Student: What is the target, and where does the binder sit?

Tutor: It is TnpB, an accessory protein of the IS66 insertion sequence family, from Eubacteriales. The site combines a helical surface rich in aromatic residues with neighbouring loops and a short piece of strand.

Student: The target sequence is: MVRSHAEWEMIIKEAYASGFPLKRWCREHDINYDTFKCAKRKLLEKGKLKFMDEKIRLPQAKGTGFVHLPVEDCRAFIVLKPIRGNLSFESMASIIWFDLNLPLIPGQIFFFISKNWKQIYALKICRNGYCLYSRKLEYGTFYWPISHCYGRDYMYRYEYDNLLKTIEN

The starting minibinder is: SSLLKKLLKEVIHMAFAFYKELEKVKDEKEREALAEKYKEEVVERIEKKIEKNNSKDITDEKKEKMVEQFDLMIEN

Co-folded model of the target and the binder:
Amino acid sequence: MVRSHAEWEMIIKEAYASGFPLKRWCREHDINYDTFKCAKRKLLEKGKLKFMDEKIRLPQAKGTGFVHLPVEDCRAFIVLKPIRGNLSFESMASIIWFDLNLPLIPGQIFFFISKNWKQIYALKICRNGYCLYSRKLEYGTFYWPISHCYGRDYMYRYEYDNLLKTIEN
Amino acid sequence: SSLLKKLLKEVIHMAFAFYKELEKVKDEKEREALAEKYKEEVVERIEKKIEKNNSKDITDEKKEKMVEQFDLMIEN
């Protein structure tokens, strides 16, 4: 099957945003992994995979317990300390208020991670309440600034896009 | 499982309700006065709950923090 460069760029972007190991993602989407690798190399050589180089600068975590993601029109926070599963909203609010010293303001999103790094929770603060979403990886783990990428002062845009899939639709 | 969790739930619900009412007031001075009134109501509710339950779980520090976070919520 011959795919255009634009089609391959979309496929590669979606694979990276999935949070899955690339080989497994390809298998689950009926894509030959060797073909995928070849397309990736060609597009990298041509500079056509700019999304892979896009970074979000992480503010230094100065013992605050969170990372504020300075992305456009979104007040997103990554809560660094893993939580036990099935925390109530009140327990999450207690963490935010007392441990993080942050208010609950409509438009905020707080990302929490399970202790095994495989389940993410997104708490979105709304005008008349909140929405709590969760997503679990069968394989792999989510990127979490303190646990996986010591010394990095950034995360890749596609890692952030993977977090956002937790609150899609 | 404690009085703290119940208070957090009540204070947060009050904050959302008061925030909704504050958005209806367009004059900044009136809004600020109403926000101060709501802060007083939150303090009264917290103190009554602590007194009614003869609580040992709610320190003055935690009480002050709840009021502070409430104030931050309705100011924004």
């Amino acid at each position: 099957m011959v795919r255009s460069h634009a089609e391959w760029e979309m496929i590669i972007k979606e694979a990276y945003a999935s949070g899955f190991p690339l080989k497994r993602w390809c298998r689950e989407h009926d894509i030959n992994y060797d073909t995928f690798k070849c397309a990736k190399r060609k597009l990298l050589e041509k500079g056509k995979l700019k999304f892979m180089d896009e970074k979000i600068r992480l503010p230094q975590a100065k013992g605050t317990g969170f990372v504020h993601l300075p992305v456009e029109d979104c007040r997103a926070f990554i809560v660094l300390k893993p939580i036990r599963g099935n925390l109530s909203f009140e327990s999450m609010a207690s963490i935010i208020w007392f441990d993080l010293n942050l208010p609950l303001i409509p438009g905020q999103i707080f990302f929490f991670i399970s202790k095994n790094w495989k389940q993410i929770y997104a708490l979105k603060i709304c005008r008349n309440g909140y929405c709590l979403y969760s997503r679990k990886l069968e394989y792999g783990t989510f990127y979490w600034p303190i646990s996986h990428c010591y010394g990095r002062d950034y995360m890749y845009r596609y890692e952030y896009d993977n977090l956002l899939k937790t609150i899609e639709n | 499982s404690s009085l703290l969790k119940k208070l957090l739930k009540e204070v947060i619900h009050m904050a959302f309700a008061f925030y909704k009412e504050l958005e209806k007031v367009k004059d900044e001075k009136e809004r600020e006065a109403l926000a101060e009134k709501y802060k007083e109501e939150v303090v009264e509710r917290i103190e009554k709950k602590i007194e009614k339950n003869n609580s040992k779980d709610i320190t003055d520090e935690k009480k002050e923090k709840m009021v502070e976070q409430f104030d931050l919520m309705i100011e924004n």

How should I read the results?

Tutor: Structures and outcomes alike are predictions, unsupported by experiment. Each round modifies the parent sequence, the best design so far. The binder has 76 residues, so higher numbers always belong to the target.

Student: What does L8H/F16Y do?

Tutor: In the binder's first helix, Leu8 rests against target Ser94, Trp97 and Phe98, and Phe16 against Gly129. The pair is predicted to be deleterious. No reliable pose emerges; polar histidine may suit that aromatic patch poorly, but either substitution could be responsible.

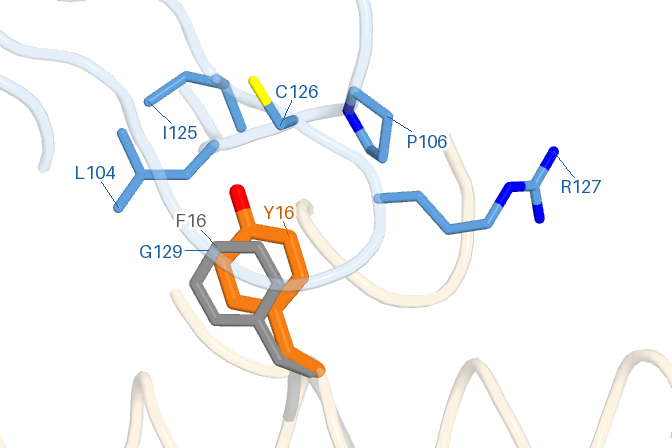
F16Y is overlaid on the parent's pose near target Arg127 and Gly129, with the old side chain gray, the new orange and target residues blue. These views use one predicted model apiece and draw its polar contacts as dashes; the text goes by what most predictions agree on, which may be fewer bonds.

Student: And M66Y/M73E, in the third helix?

Tutor: Binder Met66 touches Trp97, and Met73 touches Leu104. The modelled interaction gets weaker. The binder's placement is uncertain, though a charge beside hydrophobic Leu104 could be costly.

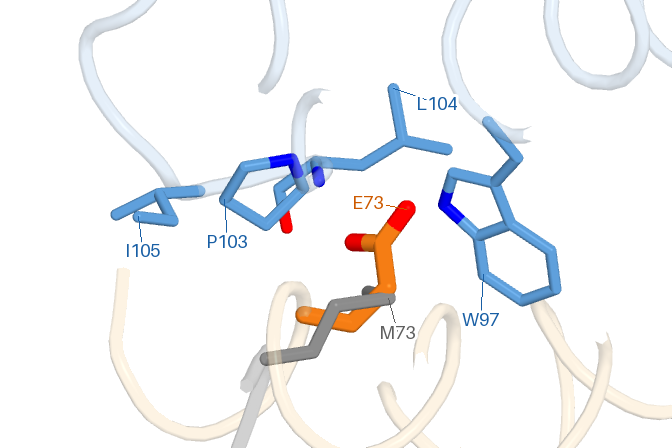
M73E is overlaid on the parent's pose near target Pro103 and Leu104.

Student: What about Q69Y alone?

Tutor: Binder Gln69 lies against Trp97 and Pro103. This is a predicted gain and gives a new parent sequence. Tyrosine keeps both contacts, reaches Leu104 and hydrogen-bonds to its backbone, which probably outweighs a few contacts lost elsewhere.

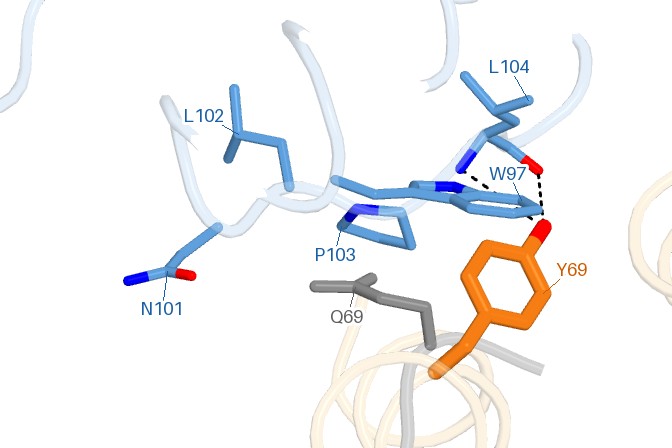
Q69Y is shown with target Trp97, Pro103 and Leu104.

Student: How does M66F/L72S fare?

Tutor: Binder Met66 now meets Phe98, while Leu72 meets Pro103. The result is a large predicted loss, with no dependable pose. Small, polar serine may give up useful packing, though the added phenylalanine could also fit badly.

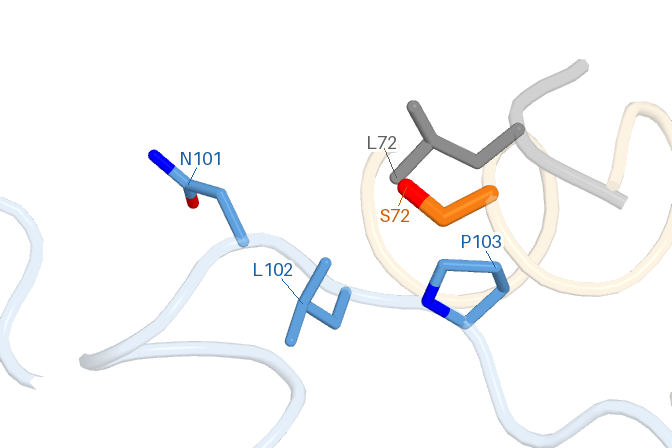
L72S is overlaid on the parent's pose near target Asn101 and Pro103.

Student: What happens with K9I/Y69L?

Tutor: Binder Lys9 lies against Glu90, and Tyr69 spans Trp97, Pro103 and Leu104. The pair is predicted to be beneficial and is carried forward. Ile9 touches Phe89 and Glu90, while Leu69 retains Trp97 and Leu104. The pose shifts, bringing binder Leu4 to Phe98 and Lys5 to Ser91 and Ser94. That repositioning may help, but neither substitution can be credited alone.

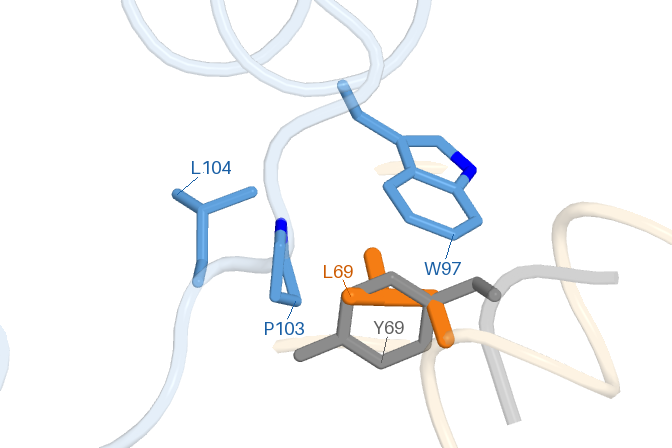
Y69L is shown with target Trp97, Pro103 and Leu104.

Student: And K6R/F16W?

Tutor: Binder Lys6 has no lasting target contact, and Phe16 touches Arg127 and Gly129. The modelled interaction gets stronger, so both substitutions stay. Arg6 remains unengaged, whereas Trp16 adds Phe89, Tyr130 and a hydrogen bond to the Cys126 backbone. Its larger ring, with an NH donor, is the likelier contributor, although this round does not isolate it.

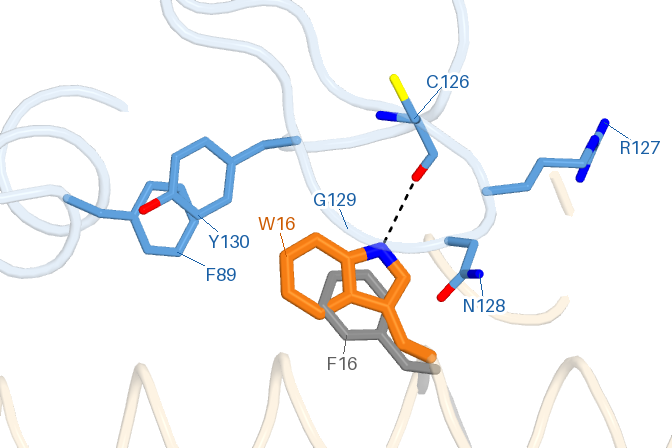
F16W is shown near target Phe89, Cys126 and Tyr130, with the old binder overlaid on the new pose.

Student: Does exchanging isomers with L69I matter?

Tutor: Binder Leu69 bridges Trp97 and Leu104. The substitution is predicted to be strongly deleterious. Isoleucine touches only Trp97, perhaps because branching next to the backbone keeps it from reaching Leu104.

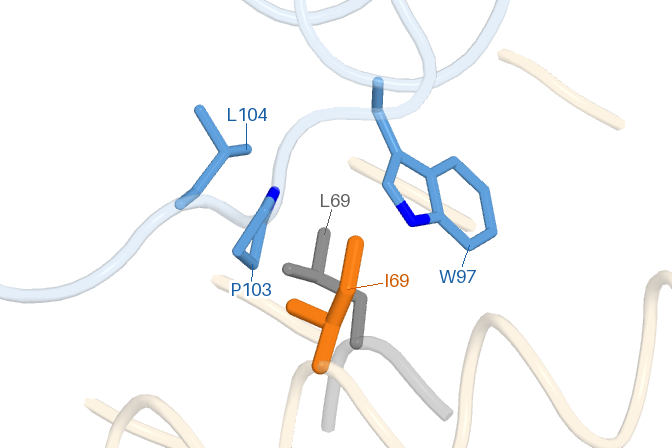
L69I is shown with target Trp97, Pro103 and Leu104.

Student: What about W16F/L72I?

Tutor: Binder Trp16 holds the contacts just described, and Leu72 now touches the target's Phe20, Arg24 and Trp97. The pair is predicted to be neutral, so the parent sequence stands. Phe16 keeps only Gly129, while Ile72 moves to Pro103 and Ile105. Added packing along that loop may offset the losses.

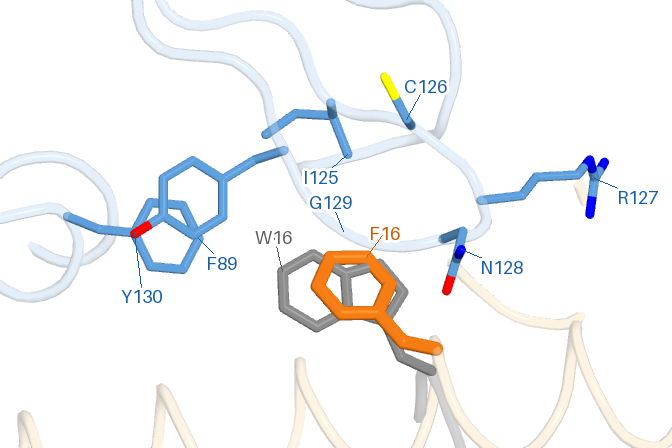
W16F is shown with target Phe89, Cys126, Gly129 and Tyr130.

Student: How does I12V/Y19L turn out?

Tutor: Binder Ile12 touches Phe89, and Tyr19 leans on Arg127 and hydrogen-bonds to it. This round brings a predicted loss. Val12 still meets Phe89, but Leu19 only grazes Arg127, suggesting that the lost grip on arginine matters.

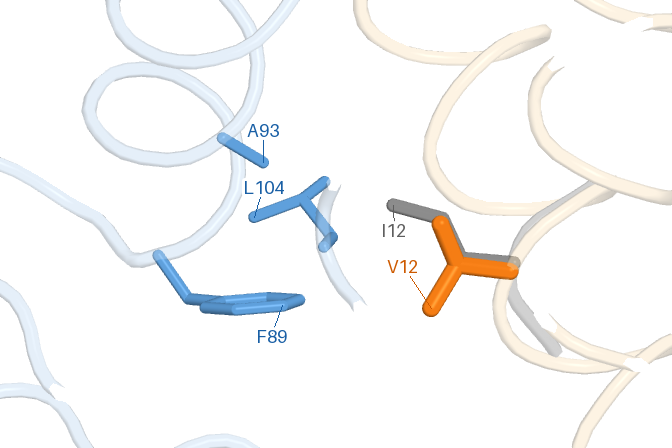
I12V is shown with target Phe89, Ala93 and Leu104.

Student: And K5L/E68K/L69I/L72I together?

Tutor: Binder Lys5 hydrogen-bonds to Ser91 and touches Ser94. Glu68, Leu69 and Leu72 all meet Trp97, with Leu69 also reaching Leu104. The modelled interaction gets much weaker, leaving no trustworthy pose. L69I might suffice, given its effect alone, but the others may contribute.

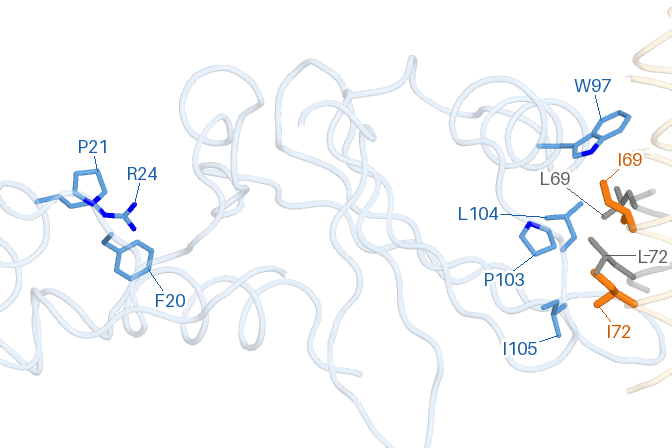
L72I and L69I are shown with target Phe20, Arg24, Trp97 and Leu104.

Student: What does restoring glutamine with L69Q do?

Tutor: Binder Leu69 makes nonpolar contacts with Trp97 and Leu104. The substitution is predicted to be neutral and is not kept. Glutamine touches Leu104 and hydrogen-bonds to its backbone and to Trp97, so polar bonds apparently can replace hydrophobic packing here.

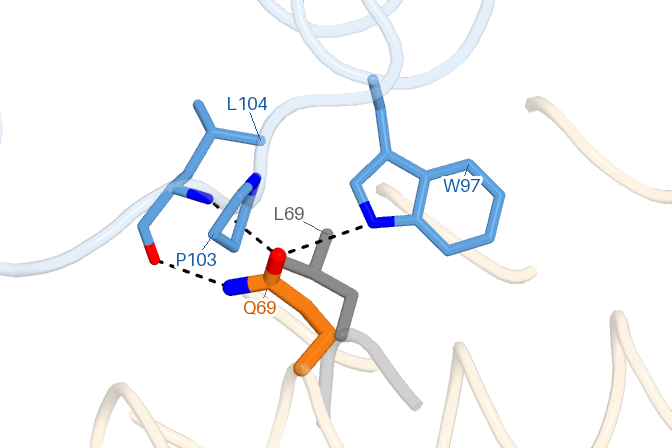
L69Q is shown with target Trp97, Pro103 and Leu104.

Student: What about L4P/L8F/K20A/L69Q?

Tutor: Binder Leu4 touches Phe98, and Leu8 touches Ala93, Ser94, Trp97 and Phe98. Binder Lys20 has no stable partner, while Leu69 spans Trp97 and Leu104. The set is a predicted gain and enters the parent sequence. Pro4 keeps Phe98, Phe8 trades Ser94 for Leu104, Ala20 just brushes Asn128, and Gln69 makes both hydrogen bonds again. Phenylalanine may fill the hydrophobic patch better, but only L69Q has been tried alone, so the credit is unresolved.

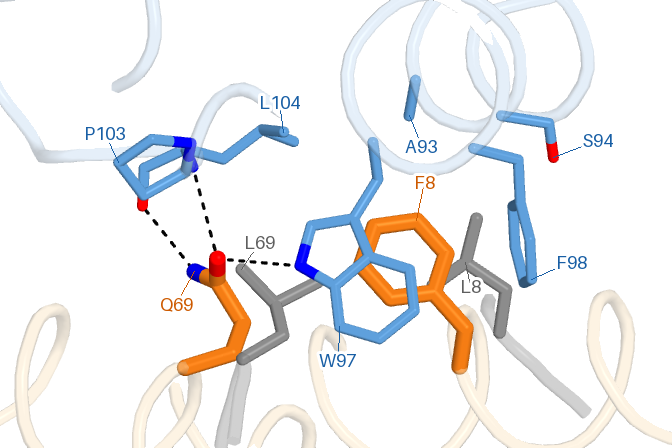
L8F and L69Q are shown with target Ala93, Trp97, Phe98 and Leu104.

Student: And Q69I/N76Y?

Tutor: Binder Gln69 bonds to Trp97 and Leu104, and the backbone of Asn76 bonds to Arg127. There is a large predicted loss. Tyr76 keeps that bond and adds packing against Ile105, Pro106 and Arg127, but Ile69 meets only Trp97. As with L69I, losing Leu104 at this position is the likely cause.

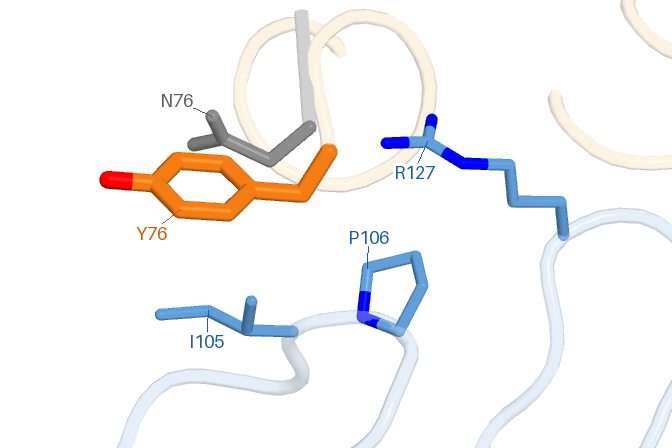
N76Y is shown with target Ile105, Pro106 and Arg127.

Student: What follows from R6Q/I12V/W16F/Y19N?

Tutor: Binder Arg6 is unengaged, Ile12 touches Phe89, Trp16 spans Phe89 and the Gly129 loop, and Tyr19 touches Arg127. The modelled interaction is about unchanged, and the parent sequence stays. Gln6 remains free, Val12 adds Leu104, and Phe16 keeps the packing but loses the backbone hydrogen bonds. Asn19 hydrogen-bonds to Arg127, which also forms a salt bridge with binder Glu23, possibly compensating.

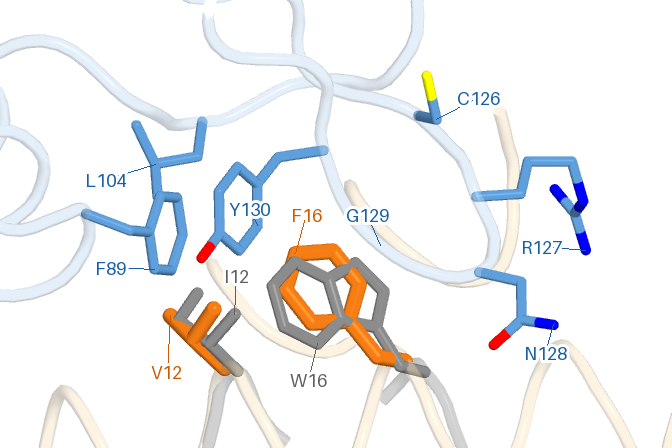
W16F and I12V are shown with target Phe89, Leu104, Gly129 and Tyr130.

Student: How about H13Y/Y19N?

Tutor: Binder His13 has no persistent contact, and Tyr19 rests on Arg127. The pair is predicted to be neutral and is not adopted. Tyr13 hydrogen-bonds to Glu90 and Asn19 to Arg127. The contacts do not explain the absence of a gain.

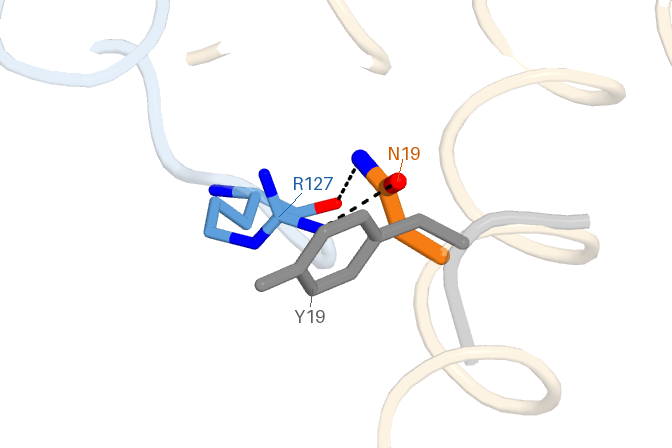
Y19N is shown with target Arg127.

Student: And Y19N/E40Q?

Tutor: Binder Tyr19 again starts against Arg127, while Glu40, in the second helix, has no regular target partner. There is neither a predicted gain nor a loss, so the parent sequence remains. Gln40 stays unengaged, and Asn19 bonds to Arg127 as before. Such bonds may merely replace those made with water.

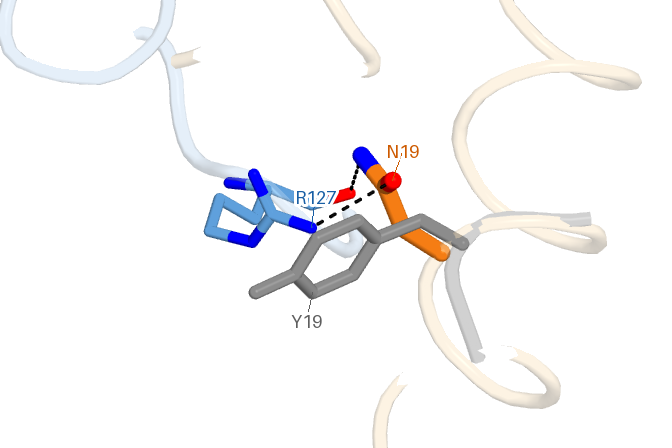
Y19N is shown beside target Arg127.

Student: Which design is best overall?

Tutor: The one from round twelve, with a confidently modelled interface and a much stronger predicted interaction than the start. It carries L4P/K6R/L8F/K9I/F16W/K20A, with position 69 back at glutamine.

Its sequence is: SSLPKRLFIEVIHMAWAFYAELEKVKDEKEREALAEKYKEEVVERIEKKIEKNNSKDITDEKKEKMVEQFDLMIEN

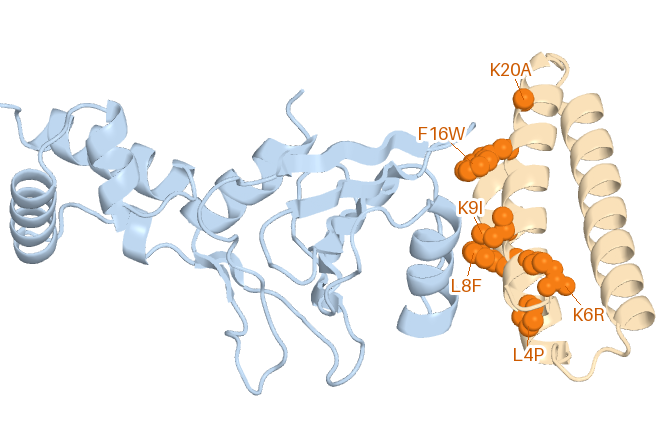
The final complex shows the target in pale blue and the binder in pale orange, with side chains that differ from the start as orange spheres.

Student: So what does this target want from a binder?

Tutor: The predictions favor nonpolar side chains at binder positions 4, 8, 9 and 12, covering the target surface around Phe89, Trp97 and Phe98. Position 16 suits an aromatic ring against the Gly129 loop: tryptophan adds backbone hydrogen bonds, though phenylalanine is tolerated alongside other substitutions. Position 19 suits tyrosine or asparagine, both of which engage Arg127, and position 72 suits a hydrophobic residue near Pro103.

The clearest preference is at position 69, for a side chain that reaches both Trp97 and Leu104, as glutamine, leucine and tyrosine can. The predictions argue strongly against isoleucine there. More tentatively, since each comes paired with another substitution, they disfavor histidine at 8, leucine at 19, serine at 72 and glutamate at 73.